# Reading a nanobody interface, mutation by mutation

The target is 5-formyltetrahydrofolate cyclo-ligase from *Phaeovibrio sulfidiphilus*.

Target sequence: MDKTGLRRLLRARRRTFCADHGEAAARALVPFALERFAPQGAGAVVAGYWPIPGEVDPRPLMRALEDRGYRLALPVIRDPGSSLGFRAWTFGDILEAGPCGALEPPATAQAVVPDHVLVPLLGFDRTGGRLGQGGGYYDRTLEALAGAGGQEVRTLGLAFSCQQVEGLPMEPHDRRLEAVATECGLFDCGETFLKAGAE

Starting nanobody, numbered sequentially along the chain: QVQLQESGGGLVQAGGSLRLSCKASGISLRLHLVTWYRQAPGKERELVALIAPGGYTDTVDSVKGRFTISRDNVQNTVYLEMNNLKPEDTAVYYCNAFRSIGLVSYWGQGTQVTVSS

Predicted structure:
Amino acid sequence: MDKTGLRRLLRARRRTFCADHGEAAARALVPFALERFAPQGAGAVVAGYWPIPGEVDPRPLMRALEDRGYRLALPVIRDPGSSLGFRAWTFGDILEAGPCGALEPPATAQAVVPDHVLVPLLGFDRTGGRLGQGGGYYDRTLEALAGAGGQEVRTLGLAFSCQQVEGLPMEPHDRRLEAVATECGLFDCGETFLKAGAE
Amino acid sequence: QVQLQESGGGLVQAGGSLRLSCKASGISLRLHLVTWYRQAPGKERELVALIAPGGYTDTVDSVKGRFTISRDNVQNTVYLEMNNLKPEDTAVYYCNAFRSIGLVSYWGQGTQVTVSS
């Protein structure tokens, strides 16, 4: 099955699961996800996302991270096909429609560079392979963050357990996730970054 | 044959307490995400509390501090302790057990909780 057919299948599976179990699963994954974070955030920045229908809602996790002293951010789409920017955001702040209609922090919010990125996805495998919506935003964003010469950004995919597949068709340029949290556990994918970088 | 059986509902005055039970046969609840939902007449079903396979528990804000969820693995039963009940807690309460392997979900038939003022 090609990527287009797989995206359609996984999108439908995710939607059905989310309708029945999404809120419970989003809460249940929090303790597993928190294993990837220090007990005290010390002002480190976590970029979440504003969920679209069917996605894991990251807000229970984002609240727990804020309670640990992490600062929060949300993505901004500047141009179609470019990498994401990020702006500071906290619960209670307003969101505005961006150029592509997605909700984002207003232009007056501080631009930030995240230390951690929460990554939405359609599918994942045991090696940290992920299948996104097809726009490539997160692949380009993670590449841009690594290429900036700063500290390596930490990644955590958020998924329902039903989104796991045995193997994803990965291209040489696709970025792998360090870990994926689901309502059933944390998948540590740590061996793949050095190999992917060397190839 | 998998069955979930809720019990412990009934009529209680405001400020009172009830303990709901969700007893399973045919599955082990310790391996499932077990969730209590409730549905009042004319309203959508809403999440109340959950207990995950590893013992993590959570409750929604409207019942936090009043409701406690727990699991007895020997009895294969999940409990919902409901204290300081209010008329807005009146609903049919349902137990759901979900396990990601096979995407299998089981529902009980529900138990009525009625809180009079």

All structures and outcomes here are computed predictions, not laboratory measurements.

## CDR3 and CDR2 along the target's helices

The binder's Ser105, in CDR3, only grazes the target's His21. How is p.Ser105Thr expected to bind relative to the starting design?

It likely binds better, and becomes the reference, the best design so far against which each new variant is judged. Thr105 hydrogen-bonds to His21 and packs against it, while the binder's Ser100 gains contact with the target's Cys184. Threonine keeps the hydroxyl and adds a methyl group, which probably helps it settle against the histidine ring.

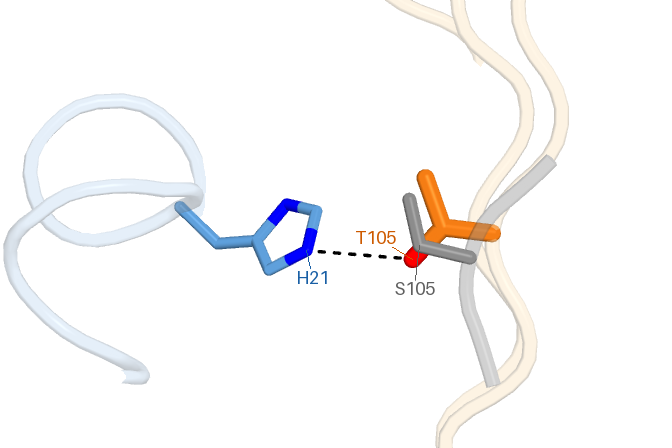
Close-up of p.Ser105Thr beside target His21, with the old side chain gray, the new one orange and target residues blue. Dashes in these pictures mark polar contacts in a single prediction; the text counts only contacts that most of the models share.

In CDR2, the binder's Leu50 lies against target Ala24 and Arg27, while its Thr105 holds His21. Does p.Leu50Val/p.Thr105Gln improve complementarity at the interface?

No, predicted binding worsens sharply, and no reliable pose emerges. Valine may be too short to reach the helix, or glutamine too long for the place beside His21, but the two effects cannot be separated.

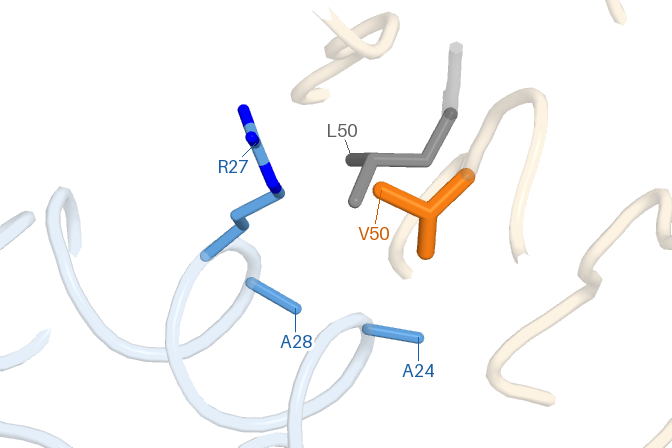
Close-up of p.Leu50Val with target Ala24, Arg27 and Ala28.

The binder's Asp58, also in CDR2, forms a salt bridge with target Arg27. Does p.Asp58Gly strengthen or weaken the complex?

It is predicted to weaken it greatly, leaving the nanobody without a dependable placement. Glycine removes the negative charge and loosens the backbone. As this is the only mutation, Asp58 appears to be an anchor.

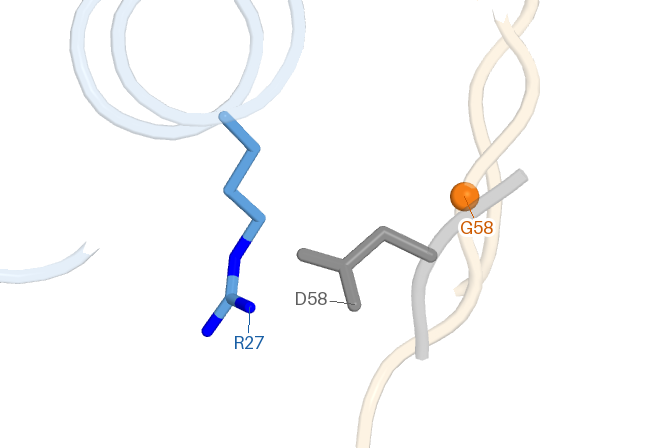
Close-up of p.Asp58Gly with target Arg27.

The binder's Tyr56, in CDR2, rests on target Ala28 and Pro31, and its Phe98, in CDR3, on Phe17, His21 and Glu183. What is p.Tyr56Ile/p.Phe98Gly likely to do to binding?

It likely diminishes it severely, and the docking becomes uncertain. Two aromatic rings disappear together, and losing either broad packing surface could be responsible.

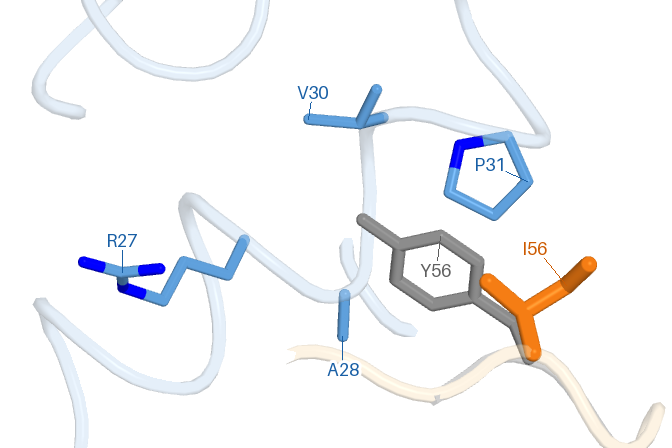
Close-up of p.Tyr56Ile, with the variant laid onto the earlier design's pose, near target Arg27, Ala28, Val30 and Pro31.

The binder's Asp58 pairs with target Arg27, and its Thr105 with His21. What is the binding outcome of p.Asp58Glu/p.Thr105Arg?

A large reduction is predicted, with no trustworthy pose. Glutamate keeps the charge but carries it farther out, which may spoil the salt bridge, while arginine may crowd His21. Neither mutation can be blamed individually.

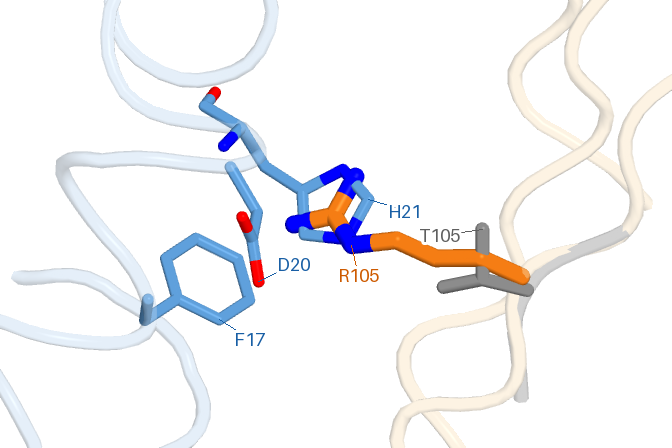
Close-up of p.Thr105Arg, with the variant laid onto the earlier design's pose, near target Phe17, Asp20 and His21.

## The CDR loops around the target's Phe17 to Pro31

The binder's Ser28, in CDR1, has no lasting contact with the target, whereas its Phe98 touches Phe17, His21 and Glu183. How is p.Ser28Ile/p.Phe98Val expected to bind relative to the reference?

Binding is likely impaired. Ile28 also stays clear of the target, and Val98 keeps Phe17 and His21 but loses Glu183. The binder's Tyr37 gains a hydrogen bond to the backbone of target Asp20, and its Leu103 packs on Arg13, without making up the difference. Valine may fill the site poorly, though an indirect effect of Ile28 remains possible.

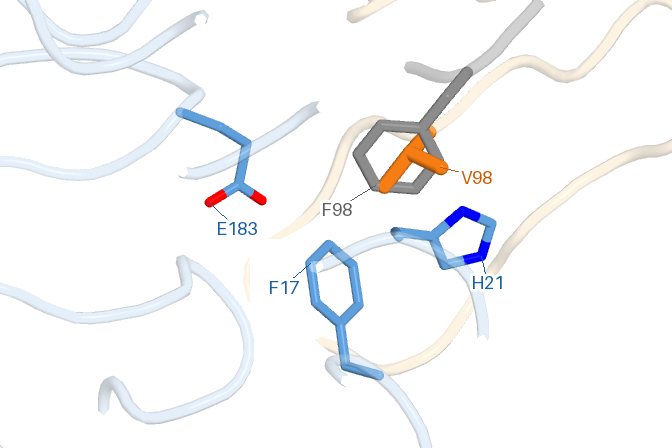
Close-up of p.Phe98Val with target Phe17, His21 and Glu183.

In CDR2, the binder's Tyr56 covers target Ala28 and Pro31, and its Thr59 brushes Arg27. Does p.Tyr56Val/p.Thr59Asp improve complementarity?

No, modelled binding is much worse, and no convincing complex forms. An extra acid near Arg27 might look attractive, but any benefit fails to show. Valine's small surface may be a poor substitute for the ring, or Asp59 may itself disturb the loop.

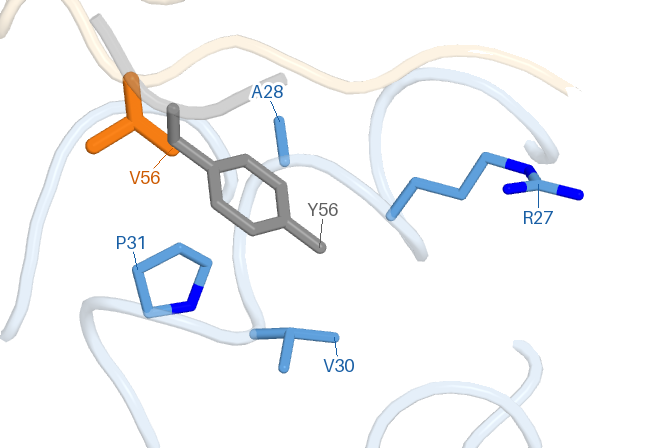
Close-up of p.Tyr56Val with target Arg27, Ala28, Val30 and Pro31.

The binder's Thr35, in CDR1, scarcely reaches target Ala24, and its Phe98 sits against Phe17, His21 and Glu183. Does p.Thr35Met/p.Phe98Ile strengthen or weaken the complex?

It weakens it greatly in the prediction. Met35 now packs on Ala24, but the binder's Leu33 loses that same partner. Ile98 retains Phe17 and His21 without Glu183, and the backbone of binder Thr59 gains a hydrogen bond to Arg27. Methionine may displace a useful neighbor, or isoleucine, branched close to the backbone like valine, may fit awkwardly.

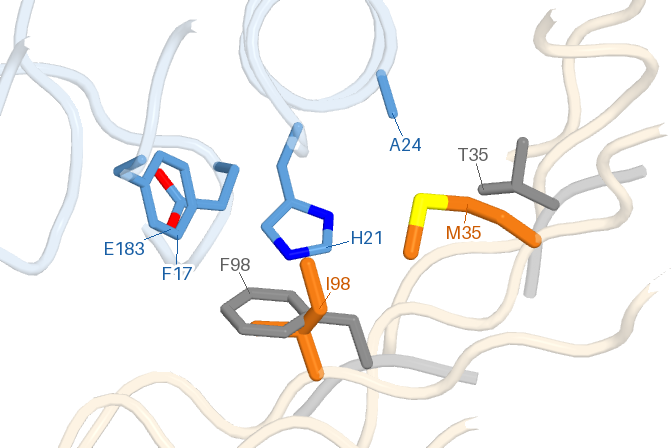
Close-up of p.Thr35Met/p.Phe98Ile with target Phe17, His21, Ala24 and Glu183.

The binder's Pro53, in CDR2, makes no steady contact, while its Phe98 meets target Phe17, His21 and Glu183. What is p.Pro53Phe/p.Phe98Leu likely to do to binding?

It likely enhances it, and both mutations enter the reference. Phe53 packs on the target loop at Glu183 and Cys184, and Leu98 keeps Phe17 and His21. The new ring may take over the Glu183 contact, while leucine, branching farther out, may fit better than valine or isoleucine. The credit belongs to the pair.

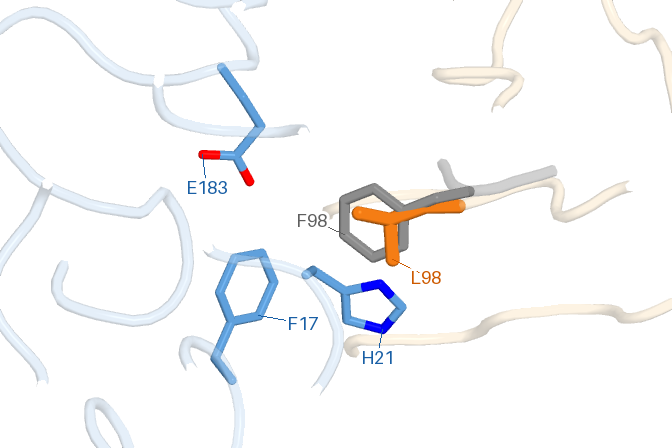
Close-up of p.Phe98Leu with target Phe17, His21 and Glu183.

## The surface around the target's Ala24 and Ala28

The binder's Leu33, in CDR1, lies over target Ala24 and Ala28, and its Ser100, in CDR3, against Cys184. What is the binding outcome of p.Leu33Phe/p.Ser100Asn?

The prediction is a large reduction. Phe33 keeps both alanines and adds Ala25 and Glu183, Asn100 only skims Cys184, and the binder's Tyr37 hydrogen-bonds to the backbone of target Asp20. Either larger side chain could be straining the fit.

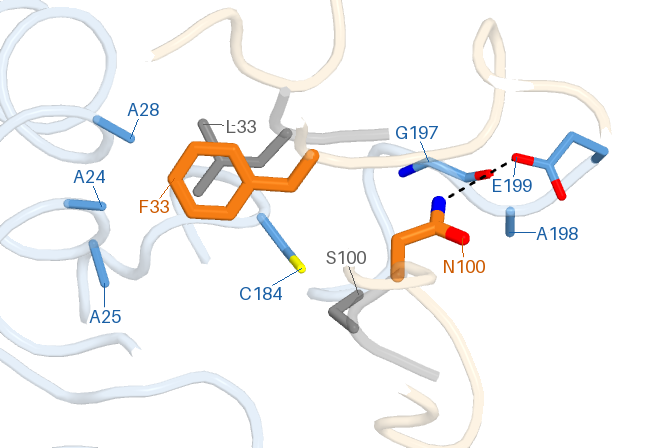
Close-up of p.Leu33Phe/p.Ser100Asn with target Ala24, Ala25, Ala28, Cys184, Gly197, Ala198 and Glu199.

The ring of the binder's Tyr56 spans target Ala28 and Pro31. How is p.Tyr56Leu expected to bind relative to the reference?

Binding is likely much impaired. Leu56 touches Pro31 but loses Ala28, and a new contact between binder Leu33 and target Glu183 does not compensate. Aromatic rings stack well on proline, and a broad, flat side chain seems necessary here, consistent with the isoleucine and valine variants.

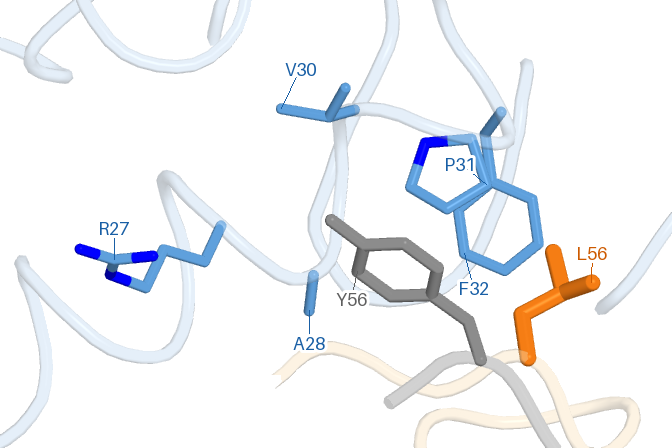
Close-up of p.Tyr56Leu with target Arg27, Ala28, Val30, Pro31 and Phe32.

The binder's Leu33 packs against target Ala24 and Ala28. Does p.Leu33Phe alone improve complementarity?

No, predicted binding worsens sharply. Phe33 again extends to Ala25 and Glu183, and binder Tyr37 again bonds to the Asp20 backbone. This mutation is therefore enough to account for the loss seen alongside Asn100. The added contacts do not explain the decline, but the ring may be too bulky for the gap.

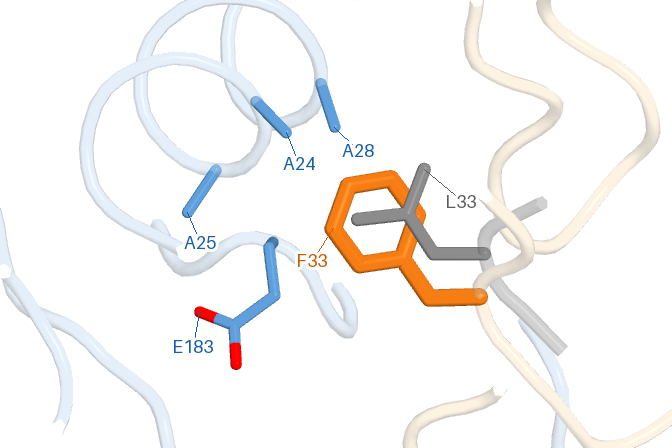
Close-up of p.Leu33Phe with target Ala24, Ala25, Ala28 and Glu183.

The binder's Leu50 contacts target Ala24 and Arg27, and its Asn96, in CDR3, lightly touches His21. Does p.Leu50Phe/p.Asn96Tyr strengthen or weaken the complex?

It is expected to weaken it greatly, and no pose is predicted with confidence. One or both rings may hold the nanobody away from the helix. Smaller and larger replacements for Leu50 have both fared badly, although each came with another mutation.

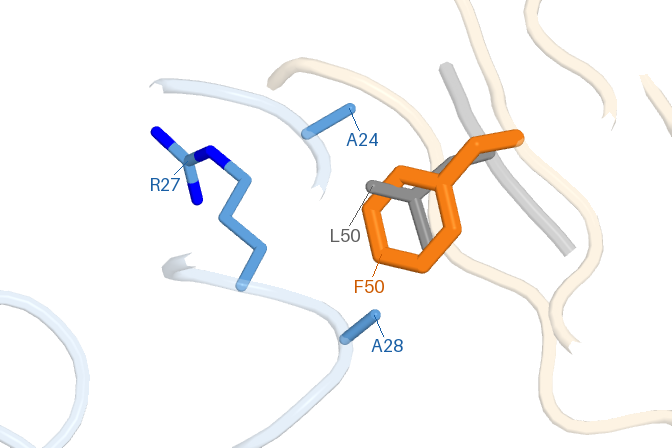
Close-up of p.Leu50Phe with target Ala24, Arg27 and Ala28.

## CDR3 near the target's Ser161 and Cys184

The binder's Ser100 sits against target Cys184. What is p.Ser100Ala likely to do to binding?

Likely nothing much, so the reference keeps serine. Ala100 makes only glancing contact with Ser161 and Cys184, suggesting that the serine hydroxyl contributes little.

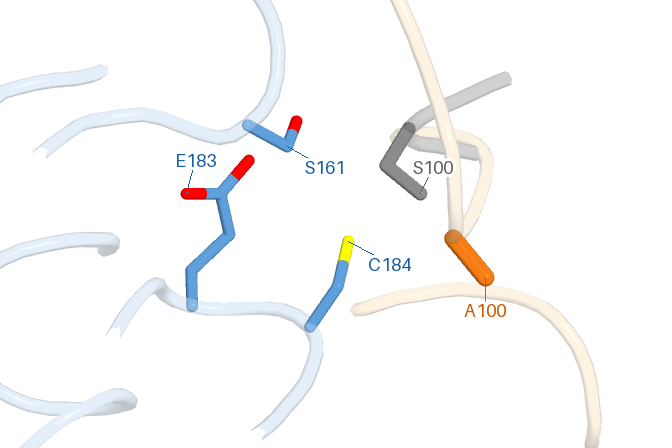
Close-up of p.Ser100Ala with target Ser161, Glu183 and Cys184.

The binder's Asn96 is just within reach of target His21, and its Ser100 rests on Cys184. What is the binding outcome of p.Asn96Arg/p.Ser100Pro?

A large reduction is computed. Arg96 packs on His21 and hydrogen-bonds to the Asp20 backbone, and Pro100 keeps Cys184, so the contacts do not explain the loss. Arginine may be costly to accommodate, or proline may force an unsuitable loop shape.

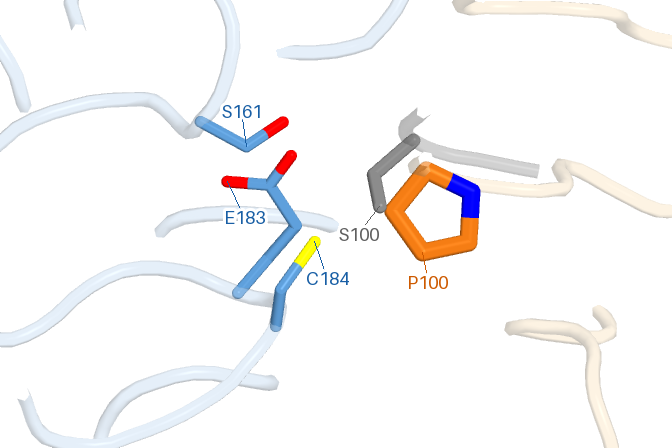
Close-up of p.Ser100Pro with target Ser161, Glu183 and Cys184.

The binder's Ser100 touches target Cys184, while its neighbor Ile101 has no consistent partner. How is p.Ser100Ala/p.Ile101Ser expected to bind relative to the reference?

Binding is likely improved, and this variant becomes the reference. The backbones of binder Ala100, Ser101 and Gly102 hydrogen-bond to target Ser161, and Ser101 also bonds backbone to backbone with Cys162. Binder Leu33 gains Glu183, while Leu103 gives up Phe17.

Because p.Ser100Ala alone changed little, the gain points to p.Ile101Ser, at least in this pairing. Shedding a bulky hydrophobic side chain probably lets the loop bring its backbone up to the target.

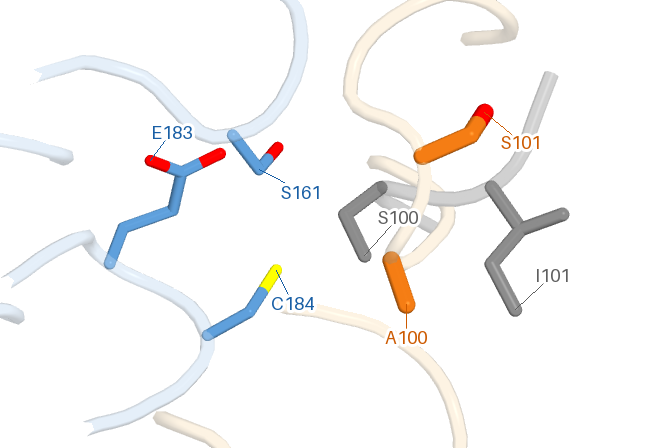
Close-up of p.Ser100Ala/p.Ile101Ser with target Ser161, Glu183 and Cys184.

The binder's Arg99 has no regular contact with the target, and its Ala100 backbone hydrogen-bonds to Ser161. Does p.Arg99Asp/p.Ala100Gly improve complementarity?

Yes, predicted binding improves, and both mutations are kept. Asp99 only brushes Cys184, and Gly100 trades the hydrogen bond for light contact with Ser161 and Cys184, so direct contacts do not account for the gain. Glycine may ease the turn, or the charge reversal may help indirectly.

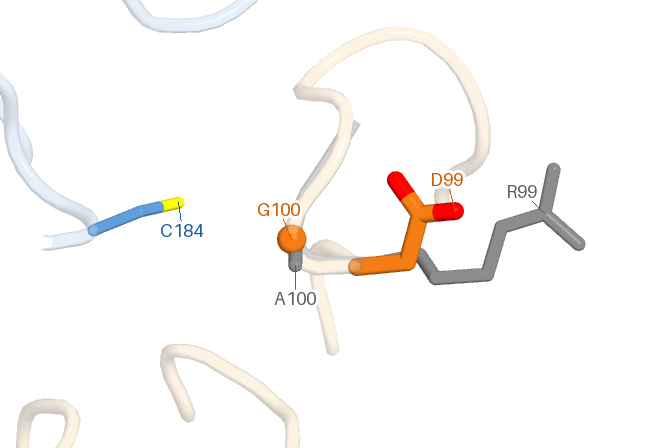
Close-up of p.Arg99Asp/p.Ala100Gly with target Cys184.

## The whole interface

The best design overall carries p.Pro53Phe/p.Phe98Leu/p.Arg99Asp/p.Ser100Gly/p.Ile101Ser/p.Ser105Thr. It is predicted to bind far better than the starting nanobody, with a confidently modelled interface.

Final sequence: QVQLQESGGGLVQAGGSLRLSCKASGISLRLHLVTWYRQAPGKERELVALIAFGGYTDTVDSVKGRFTISRDNVQNTVYLEMNNLKPEDTAVYYCNALDGSGLVTYWGQGTQVTVSS

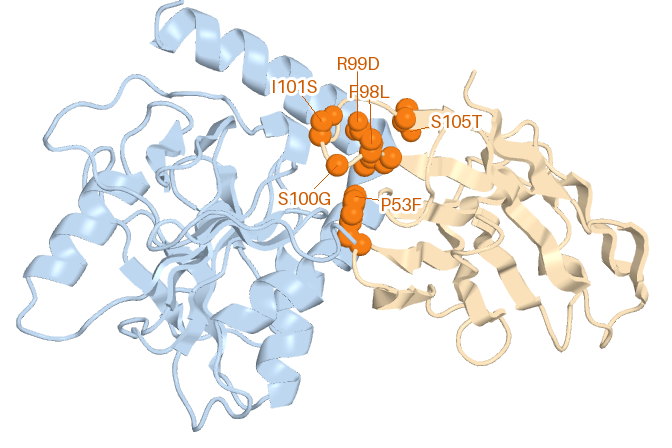
The whole final complex, with the target pale blue, the binder pale orange and side chains that differ from the start as orange spheres.

What does this target want from a binder?

Along the target's helical face from Glu23 to Pro31, the predictions favor moderately sized hydrophobic side chains: binder Leu33 and Leu50, supported by Ala52 and framework Leu47. The clearest requirements, each tested by a single mutation, are leucine rather than phenylalanine at 33, the Tyr56 ring over target Ala28 and Pro31, and Asp58 opposite target Arg27.

Around the target's Phe17 and His21, they favor binder Leu98 and the compact Thr105, with Leu98 accompanied by Phe53 on the Glu183–Cys184 loop. Near target Ser161 and Cys162, they favor small residues at binder positions 100 to 102 that offer backbone hydrogen bonds, preceded by Asp99 and followed by Leu103 against target Arg13 and Cys162.

The predictions argue against removing the acid at binder position 58, replacing Tyr56 with an aliphatic residue or putting an aromatic ring at 33. Less certainly, since these changes came in pairs, they disfavor resizing Leu50, long or bulky residues at 35, 96 and 105, glycine, valine or isoleucine at 98, and proline at 100. Several variants gain contacts yet lose predicted affinity, so a close fit appears to matter more than added bulk.